Design review of an antibody Fv against a bacterial thioesterase domain-containing protein

The binder, an antibody Fv, covered a surface made mostly of beta strands, with a little adjoining loop, on a bacterial thioesterase domain-containing protein. This surface offered exposed backbone and hydrophobic side chains interspersed with lysines and glutamates. All structures were modeled, so every effect on binding described here is a prediction and not a measurement.

Target sequence: MSIIELLGLKTTLISAEKTIVSVSVSDKLMQPYGIVHGGVNALLAETAASLGAKATLPPEYIPVGVDIQTHHLKAVSAGHLIATAEPINIGHSIQVWSVTIHEQTANIVTSFSTVTIKCQKNNK

Starting binder: VH: QVQLVQSGAEVKKPGASVKVSCKAFGYNFTLYDLHWVRQAPGQGLEWVGWISRDGKHTNYAQKFQGRVTMTRDTSISTAYMELSRLRSDDTAVYYCARDNRYEFINVIWGQGTMVTVSS VL: DIQMTQSPSSVSASVGDRVTIACRASESVEAGLNWYQQRPGKAPQLLIYASDDLASGVPSRFSGSGSGTDFTLTINSLQPEDFATYYCQQPLKLPATFGGGTKLEIK

Folding the sequences together gives this model.
């Protein structure tokens, strides 16, 4: 069981132009004080950016995370987190994606990330 | 009131082009992507394409690639779909639709624009 | 492209009946499937998103279920306003394809 399945991440759109991943806030995501662990923001962002990057690539290439910078803007204790990845720069070897996370009910930004992806051949 | 208002019906000859407009009211136009969906008479819904909220990205269904162009003008809160080299099987009602910003769900639909292509 | 197959293409039913409409995807679309209702001469309206979540204002007699490739829309206790055409749509991959539609007619 992948971490995607374990935490209940849902992919709602995969494309080269926009990728959307969501998760319902549940006890699995919480830190001890009943707010979502900040690491969940980075996990959502990495997942969304990697799916977007894969959608730009030929089948023989895979996206590999190089760097992620995540800003935790607002605490979340309930609802749904929606990560939207959009391309900043799609280079031959290196891609940069922005990922904005919103809480659906309040319609507010709760996190922002930049993700650097290396595109490499999938060698077996 | 949130709504999308489309331009009026058009009659075109084969080989011509048509440009359908979709003007947004009651919401911040720059925050939402737009989709175009068509429906030939008596037929089902067919996704034509999509344009991002900032207008920088588009995705078109393969059968329209090379014949469709989607644009938007934020100064007048209006999106456009232009279809060139029209054929009789392009006769359809063309809808614009707005998603809910974060999900690919067509929540707000325009009233539709009938485009008739006849010789 | 992901192909969406709806069945049946039409169904005749009476007020008060229970109707089930099926939608099958050619590959997994996870749990993201949308359902739309279209009354004659009108634009489509969203009924269900994420396979089983009712859109705002949709009566509870509508329900959705399924995941992966097989999905259903169920209407319990049909009302006169429910006679319309219903479309499924996968929003997971572009083009965001629709099913062929199911026309629900009064009998």
């Amino acid at each position: 069981m992948s971490i995607i399945e374990l935490l209940g991440l849902k992919t709602t759109l995969i494309s080269a132009e926009k990728t959307i991943v969501s998760v319902s806030v549940s006890d699995k995501l919480m830190q001890p004080y009943g707010i979502v662990h900040g690491g969940v923001n980075a996990l959502l962002a990495e997942t969304a950016a990697s799916l977007g990057a894969k959608a730009t690539l030929p089948p023989e290439y895979i996206p590999v995370g190089v760097d992620i910078q995540t800003h935790h803007l607002k605490a979340v204790s309930a609802g749904h987190l929606i990560a939207t990845a959009e391309p900043i720069n799609i280079g031959h070897s290196i891609q940069v994606w922005s990922v904005t996370i919103h809480e659906q009910t309040a319609n507010i930004v709760t996190s922002f990330s930049t993700v650097t992806i290396k595109c490499q051949k999938n060698n077996k | 009131q949130v709504q999308l208002v489309q331009s009026g019906a058009e009659v075109k000859k084969p080989g011509a082009s048509v440009k359908v407009s979709c003007k947004a009211f009651g919401y911040n136009f720059t925050l939402y992507d737009l989709h175009w969906v068509r429906q030939a008479p008596g037929q089902g819904l067919e996704w034509v394409g999509w344009i991002s909220r900032d207008g920088k990205h588009t995705n078109y269904a393969q059968k329209f690639q090379g014949r469709v162009t989607m644009t938007r003008d934020t100064s007048i809160s209006t999106a456009y779909m232009e279809l060139s080299r029209l054929r009789s099987d392009d006769t359809a009602v063309y809808y614009c639709a707005r998603d809910n910003r974060y999900e690919f769900i067509n929540v707000i639909w325009g009233q539709g624009t009938m485009v008739t292509v006849s010789s | 492209d992901i192909q969406m197959t709806q069945s049946p293409s039409s169904v005749s039913a009476s007020v008060g009946d229970r109707v089930t409409i099926a939608c099958r995807a050619s590959e997994s679309v996870e749990a993201g499937l949308n359902w739309y209702q279209q009354r004659p001469g009108k634009a489509p309206q969203l009924l269900i998103y994420a396979s089983d979540d009712l859109a705002s204002g949709v009566p509870s007699r509508f329900s959705g279920s399924g995941s992966g490739t097989d999905f259903t829309l169920t209407i319990n206790s049909l009302q006169p306003e429910d006679f319309a055409t219903y479309y499924c749509q996968q929003p997971l991959k572009l083009p965001a394809t629709f099913g062929g539609g199911t026309k629900l007619e009064i009998k």

Binder residues carry H: for the heavy chain or L: for the light chain, while target residues have no prefix. Numbering is sequential along each chain and follows no antibody scheme. Each candidate was made from the parent sequence, meaning the best design up to that point.

At the start, the light chain lay along T11 to S15, with L:L92 pairing its backbone with that of I14. The heavy chain met E17, K18 and E86, and its CDR-H3 loop reached L13, I82 and H102.

1. The edit L:K93L replaced a CDR-L3 lysine that only grazed I14. Predicted binding after the edit was about the same, and the parent sequence was kept. The leucine rested against I14 and L:A31 met K10, but this added packing apparently counted for little.

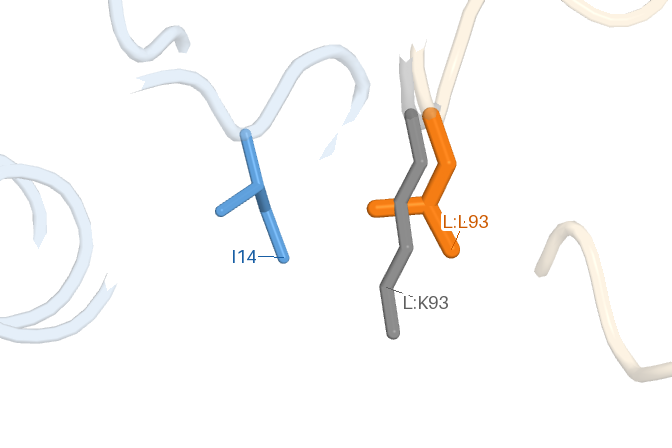
L:K93L is shown beside I14, with the old side chain gray, the new one orange and target residues blue, as in all close-ups. Here and below, any dashes link polar atoms that lie close in one sampled model; the text counts only contacts that most of the models share.

2. H:R53G removed a CDR-H2 arginine that formed a salt bridge with E86. Introducing it increased the predicted affinity for the target, and the edit was carried forward. The glycine made no lasting contact. H:R101 gained a hydrogen bond to N107 and L:K93 settled against I14, while L:E30 lost its bond to the T11 backbone and H:D54 approached the similarly charged E86. These mixed changes did not clearly explain the gain.

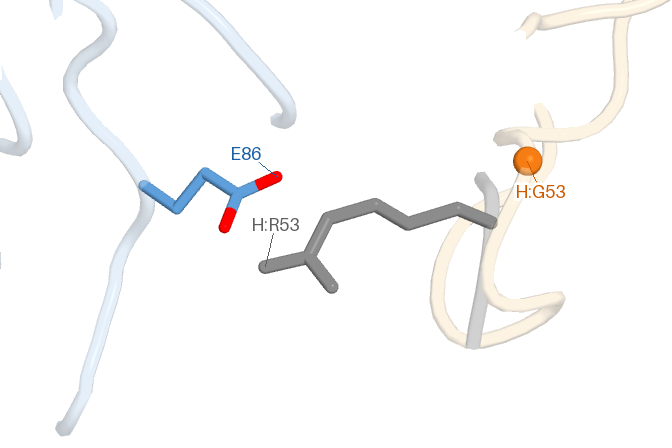
H:R53G is shown with target residue E86.

3. H:H57Y exchanged a CDR-H2 histidine lying against E17 and P87 for a larger aromatic residue. Given this edit, binding was expected to diminish, so the histidine stayed. The tyrosine touched the same residues, which left the decline unexplained.

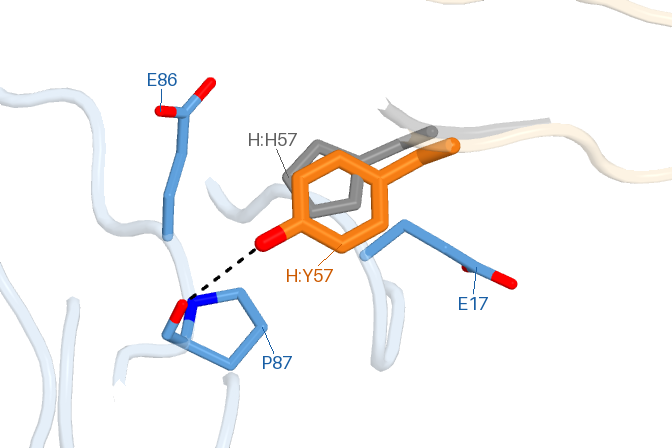
H:H57Y is shown with E17, E86 and P87.

4. L:P91Q replaced a CDR-L3 proline in marginal contact with T12 and L13. The parent sequence was predicted to be far outperformed as a binder, and this candidate took its place. The glutamine hydrogen-bonded to the T12 backbone, which a proline side chain cannot do. The backbone of H:Y102 also bonded to T84, H:E103 met I82 and Q104, and H:D54 no longer sat close to E86, although the recently gained H:R101 and L:K93 contacts faded. Anchoring the strand probably helped seat both chains.

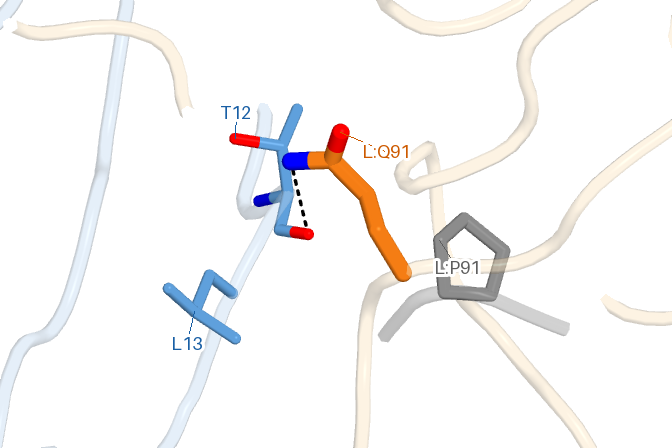
L:P91Q is shown beside T12 and L13.

5. L:E30N put a shorter, neutral side chain in place of a CDR-L1 glutamate that brushed T11 and I14. Against the parent sequence, computed binding was roughly equivalent, and the candidate was set aside. The asparagine lay against T11 and bonded to its backbone, and the backbone of L:G32 bonded there too, while H:E103 lost Q104. The extra hydrogen bonds may only have repaid the cost of displacing water.

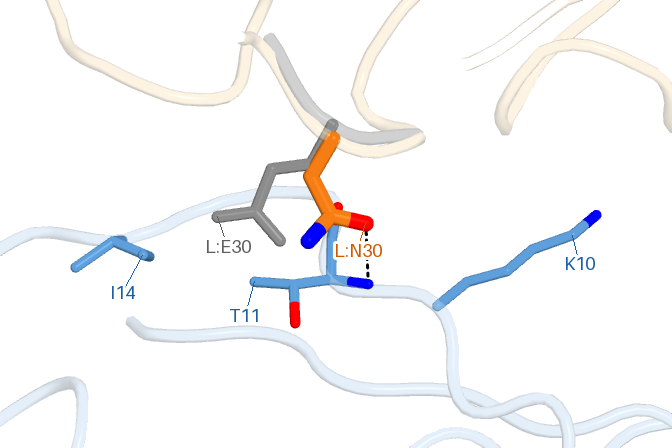
L:E30N is shown with K10, T11 and I14.

6. H:Y102E replaced a CDR-H3 tyrosine that leaned on the target's H102 and bonded through its backbone to T84. Predicted binding after the edit was far weaker, and the tyrosine was retained. The glutamate formed a salt bridge with K18 but lay close to E86. Lost aromatic packing and charge repulsion probably outweighed the new ion pair.

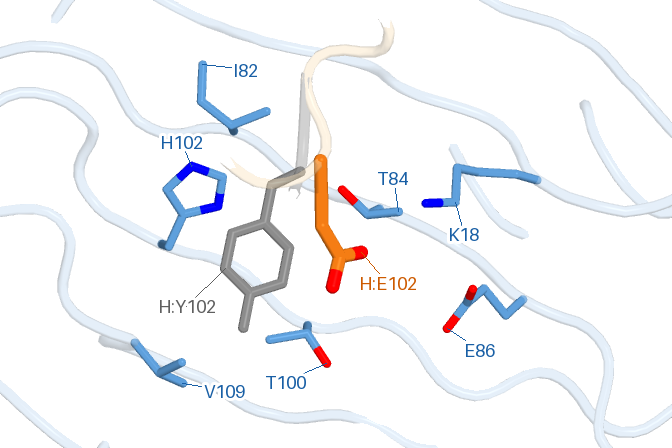
H:Y102E is shown among target residues including K18, T84, E86 and H102.

7. This candidate combined H:W50N, H:F104L and L:K93L. The CDR-H2 tryptophan had rested on E17 and the CDR-H3 phenylalanine on L13, while the lysine skimmed I14. Introducing all three greatly decreased the predicted affinity, and none was kept. Neither new heavy-chain residue held a contact, and L:L93 hardly reached I14. The bond from H:Y102 to T84 and the contact of L:L94 with L13 also disappeared. Removing two large rings was a plausible cause, but their shares could not be separated here.

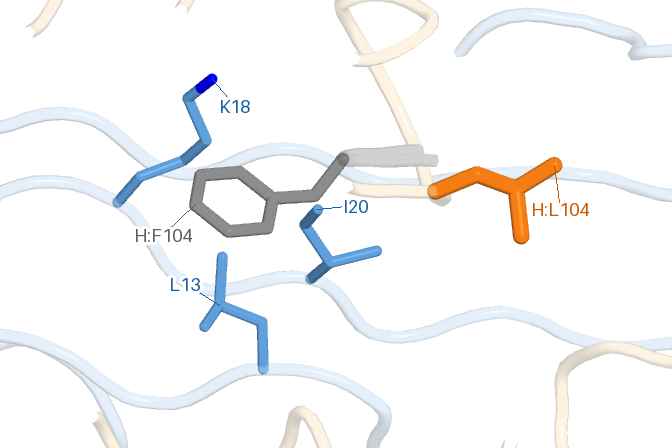
H:F104L is shown with L13, K18 and I20.

8. H:F104G, made alone, removed the ring that lay on L13. Given this edit, the model predicted diminished binding, and the parent sequence stood. The glycine made no stable contact, and again H:Y102 lost T84 and L:L94 lost L13. The recurrence suggested that the phenylalanine both covered L13 and supported neighboring contacts.

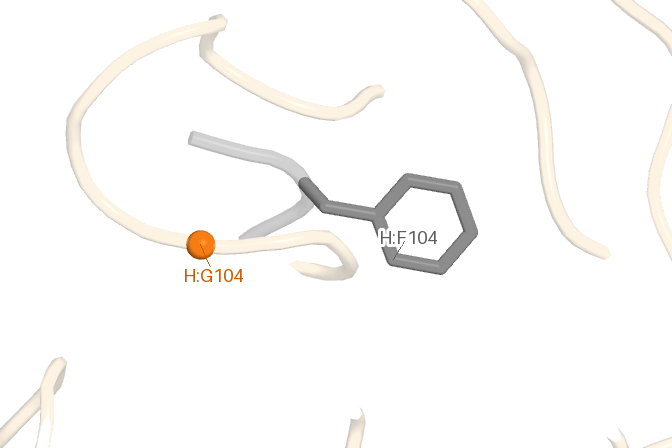
H:F104G is shown with the old binder laid onto the new pose.

9. L:D52I put a hydrophobic side chain in place of the CDR-L2 aspartate that formed a salt bridge with K10. The parent sequence remained by far the better predicted binder. The candidate could not be placed reliably on the target, so its contacts were unknown. Leaving K10 without its acidic partner was a possible cause.

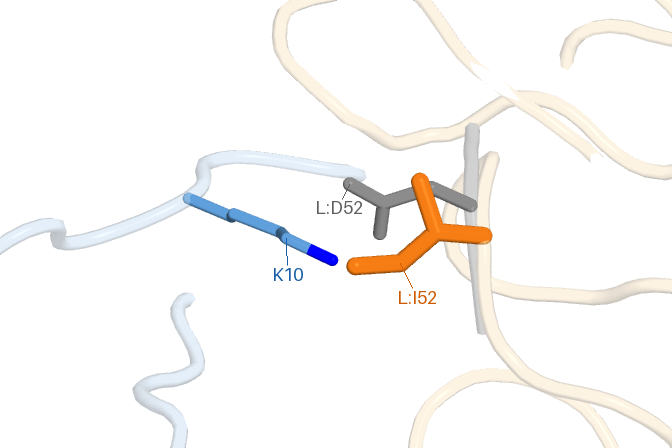
L:D52I is shown near K10, with the variant laid onto the parent's pose.

10. H:N28T changed a CDR-H1 asparagine that had no persistent contact with the target. Compared with the parent sequence, predicted binding was about equivalent, and the edit was not kept. The threonine also stayed off the target, which probably explained the indifference, although L:E30 now rested on T11.

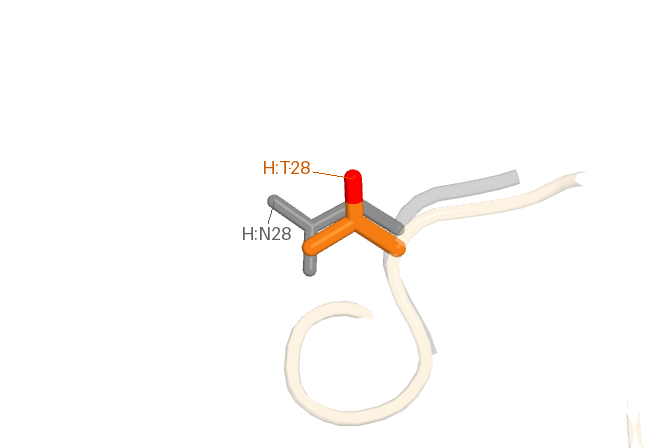
H:N28T is shown with no target residue near enough to draw.

11. H:T58A trimmed a CDR-H2 threonine at the fringe of E17. Modeled binding after the edit was essentially the same, so the parent sequence stayed. The alanine kept that glancing contact, suggesting that the threonine hydroxyl contributed little.

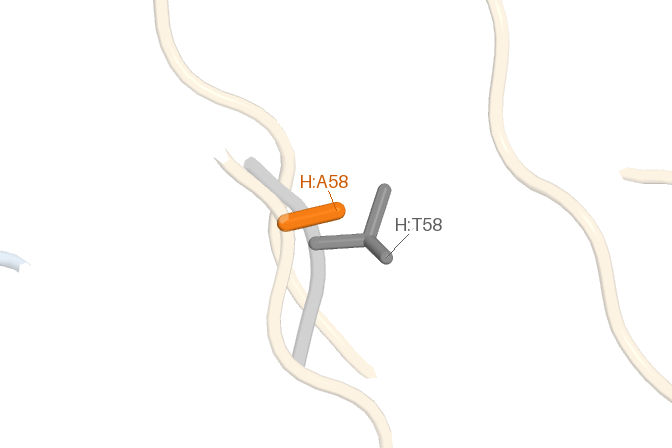
H:T58A is shown in close-up without target residues.

12. L:G32Y added a large ring at a CDR-L1 glycine that lightly touched T11 and T12. Introducing it sharply decreased the predicted affinity, and the glycine was retained. No dependable bound arrangement emerged, so crowding against the target strand could only be suspected.

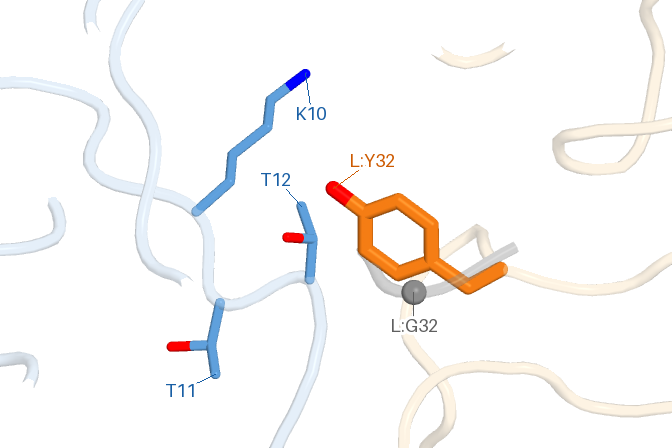
L:G32Y is shown with K10, T11 and T12.

13. L:V29Y enlarged a CDR-L1 valine that just reached T11. Given this edit, binding was expected to be greatly diminished, and the candidate was dropped. The tyrosine found no lasting partner on the target. H:W50 gained contact with K18, but L:A31 lost K10, H:Y102 lost T84 and H:E103 lost Q104. The valine may have supported a loop shape that the bulkier ring disturbed.

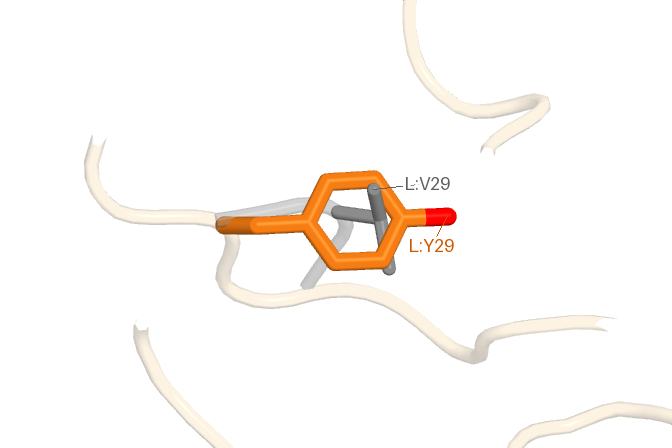
L:V29Y is shown with no target residue within drawing range.

14. H:N106I replaced a CDR-H3 asparagine that made no regular contact with the target. The parent sequence was roughly matched as a predicted binder and was kept. The isoleucine did not engage the target either, and the loss of contact between H:E103 and Q104 seemed to matter little.

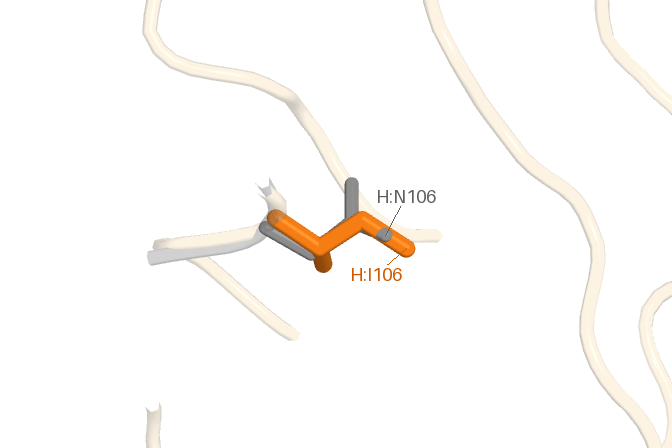
H:N106I is shown in a close-up of the binder alone.

15. L:G32Q gave a flexible, polar side chain to the glycine bordering T11 and T12. Against the parent sequence, computed binding was far weaker, and the edit was discarded. The glutamine pressed on T12 and the binder shifted. H:Y102 lost its bond to T84, H:E103 left I82 and Q104, and H:D54 neared E86. New contacts of H:Y102 with Q104 and L:K93 with I14 evidently did not compensate. Together with the tyrosine result, this suggested that the position had little room for a side chain.

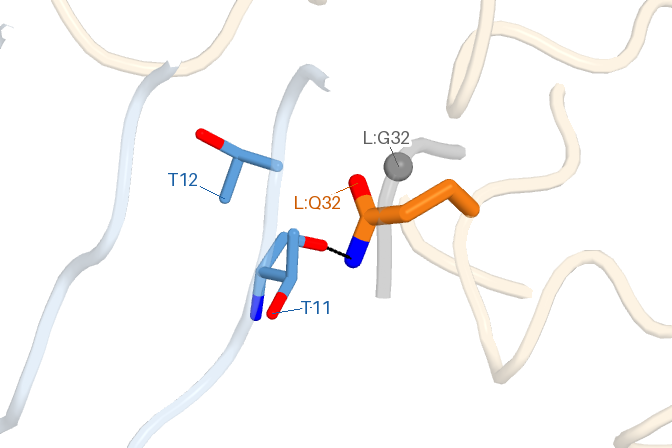
L:G32Q is shown beside T11 and T12.

16. This candidate combined H:G53R, L:E30N and L:D53L. The glycine had held no contact, the glutamate had brushed T11 and I14, and the CDR-L2 aspartate had formed a salt bridge with K10. Predicted binding after these edits was stronger, and all three were adopted. The restored arginine paired with E86 despite lying near K18, the asparagine lay against T11 and bonded to its backbone, and the leucine met H80. H:E103 lost Q104, and L:A50 lost a backbone hydrogen bond to K10. No single edit could be credited: L:E30N alone had been neutral, removing the arginine had helped in an earlier background, and L:D53L was never tried alone.

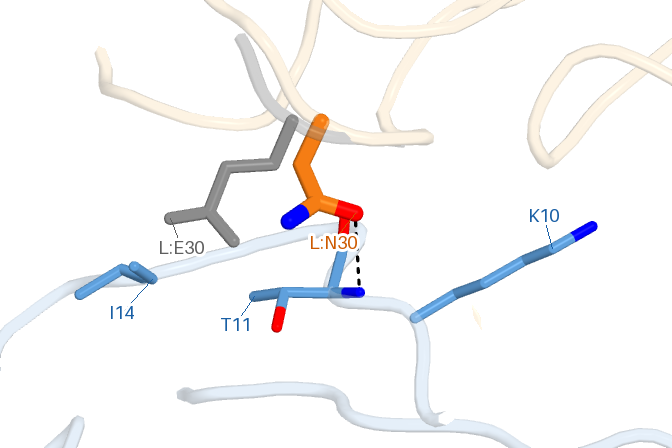
L:E30N, one of the three edits, is shown with K10, T11 and I14.

Candidate 16 was the best design overall, with a confidently modeled interface and far better predicted binding than the start. Because H:R53 had been restored, it differed from the starting binder only by L:E30N, L:D53L and L:P91Q.

Final binder: VH: QVQLVQSGAEVKKPGASVKVSCKAFGYNFTLYDLHWVRQAPGQGLEWVGWISRDGKHTNYAQKFQGRVTMTRDTSISTAYMELSRLRSDDTAVYYCARDNRYEFINVIWGQGTMVTVSS VL: DIQMTQSPSSVSASVGDRVTIACRASESVNAGLNWYQQRPGKAPQLLIYASDLLASGVPSRFSGSGSGTDFTLTINSLQPEDFATYYCQQQLKLPATFGGGTKLEIK

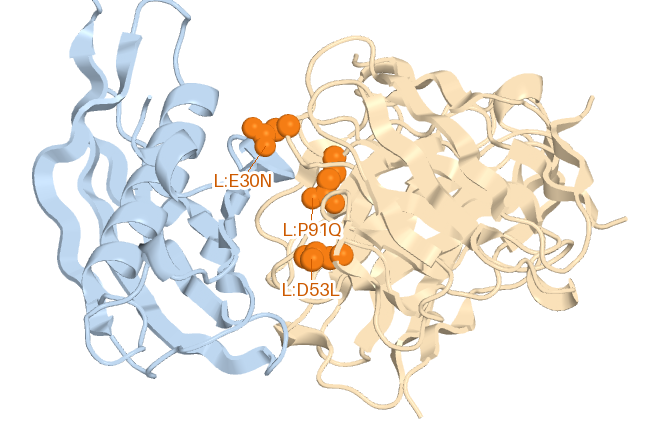
The final complex is shown with the target pale blue, the binder pale orange and the side chains that differ from the start as orange spheres.

The predictions favored a binder that hydrogen-bonded to the target backbone from T11 to I14. Glutamine at L:91 gave the largest gain from a single edit, alongside the backbone pairing of L:L92 and L:A31. They also favored aromatic side chains at H:102, against T100, H102 and V109, and at H:104, against L13. Tryptophan at H:50 over E17 was supported only by a combined candidate. Aspartate at L:52 suited K10, while H:D33 paired with K18 but was never varied. H:R53, L:N30 and L:L53 were favored as a set.

The predictions argued against bulky replacements for L:G32 or L:V29, an acid at H:102 near E86, a hydrophobic residue at L:52, tyrosine at H:57 and loss of the ring at H:104. The edits tried at H:28, H:58, H:106 and L:93 offered no gain, and extra contacts alone did not reliably improve predicted binding.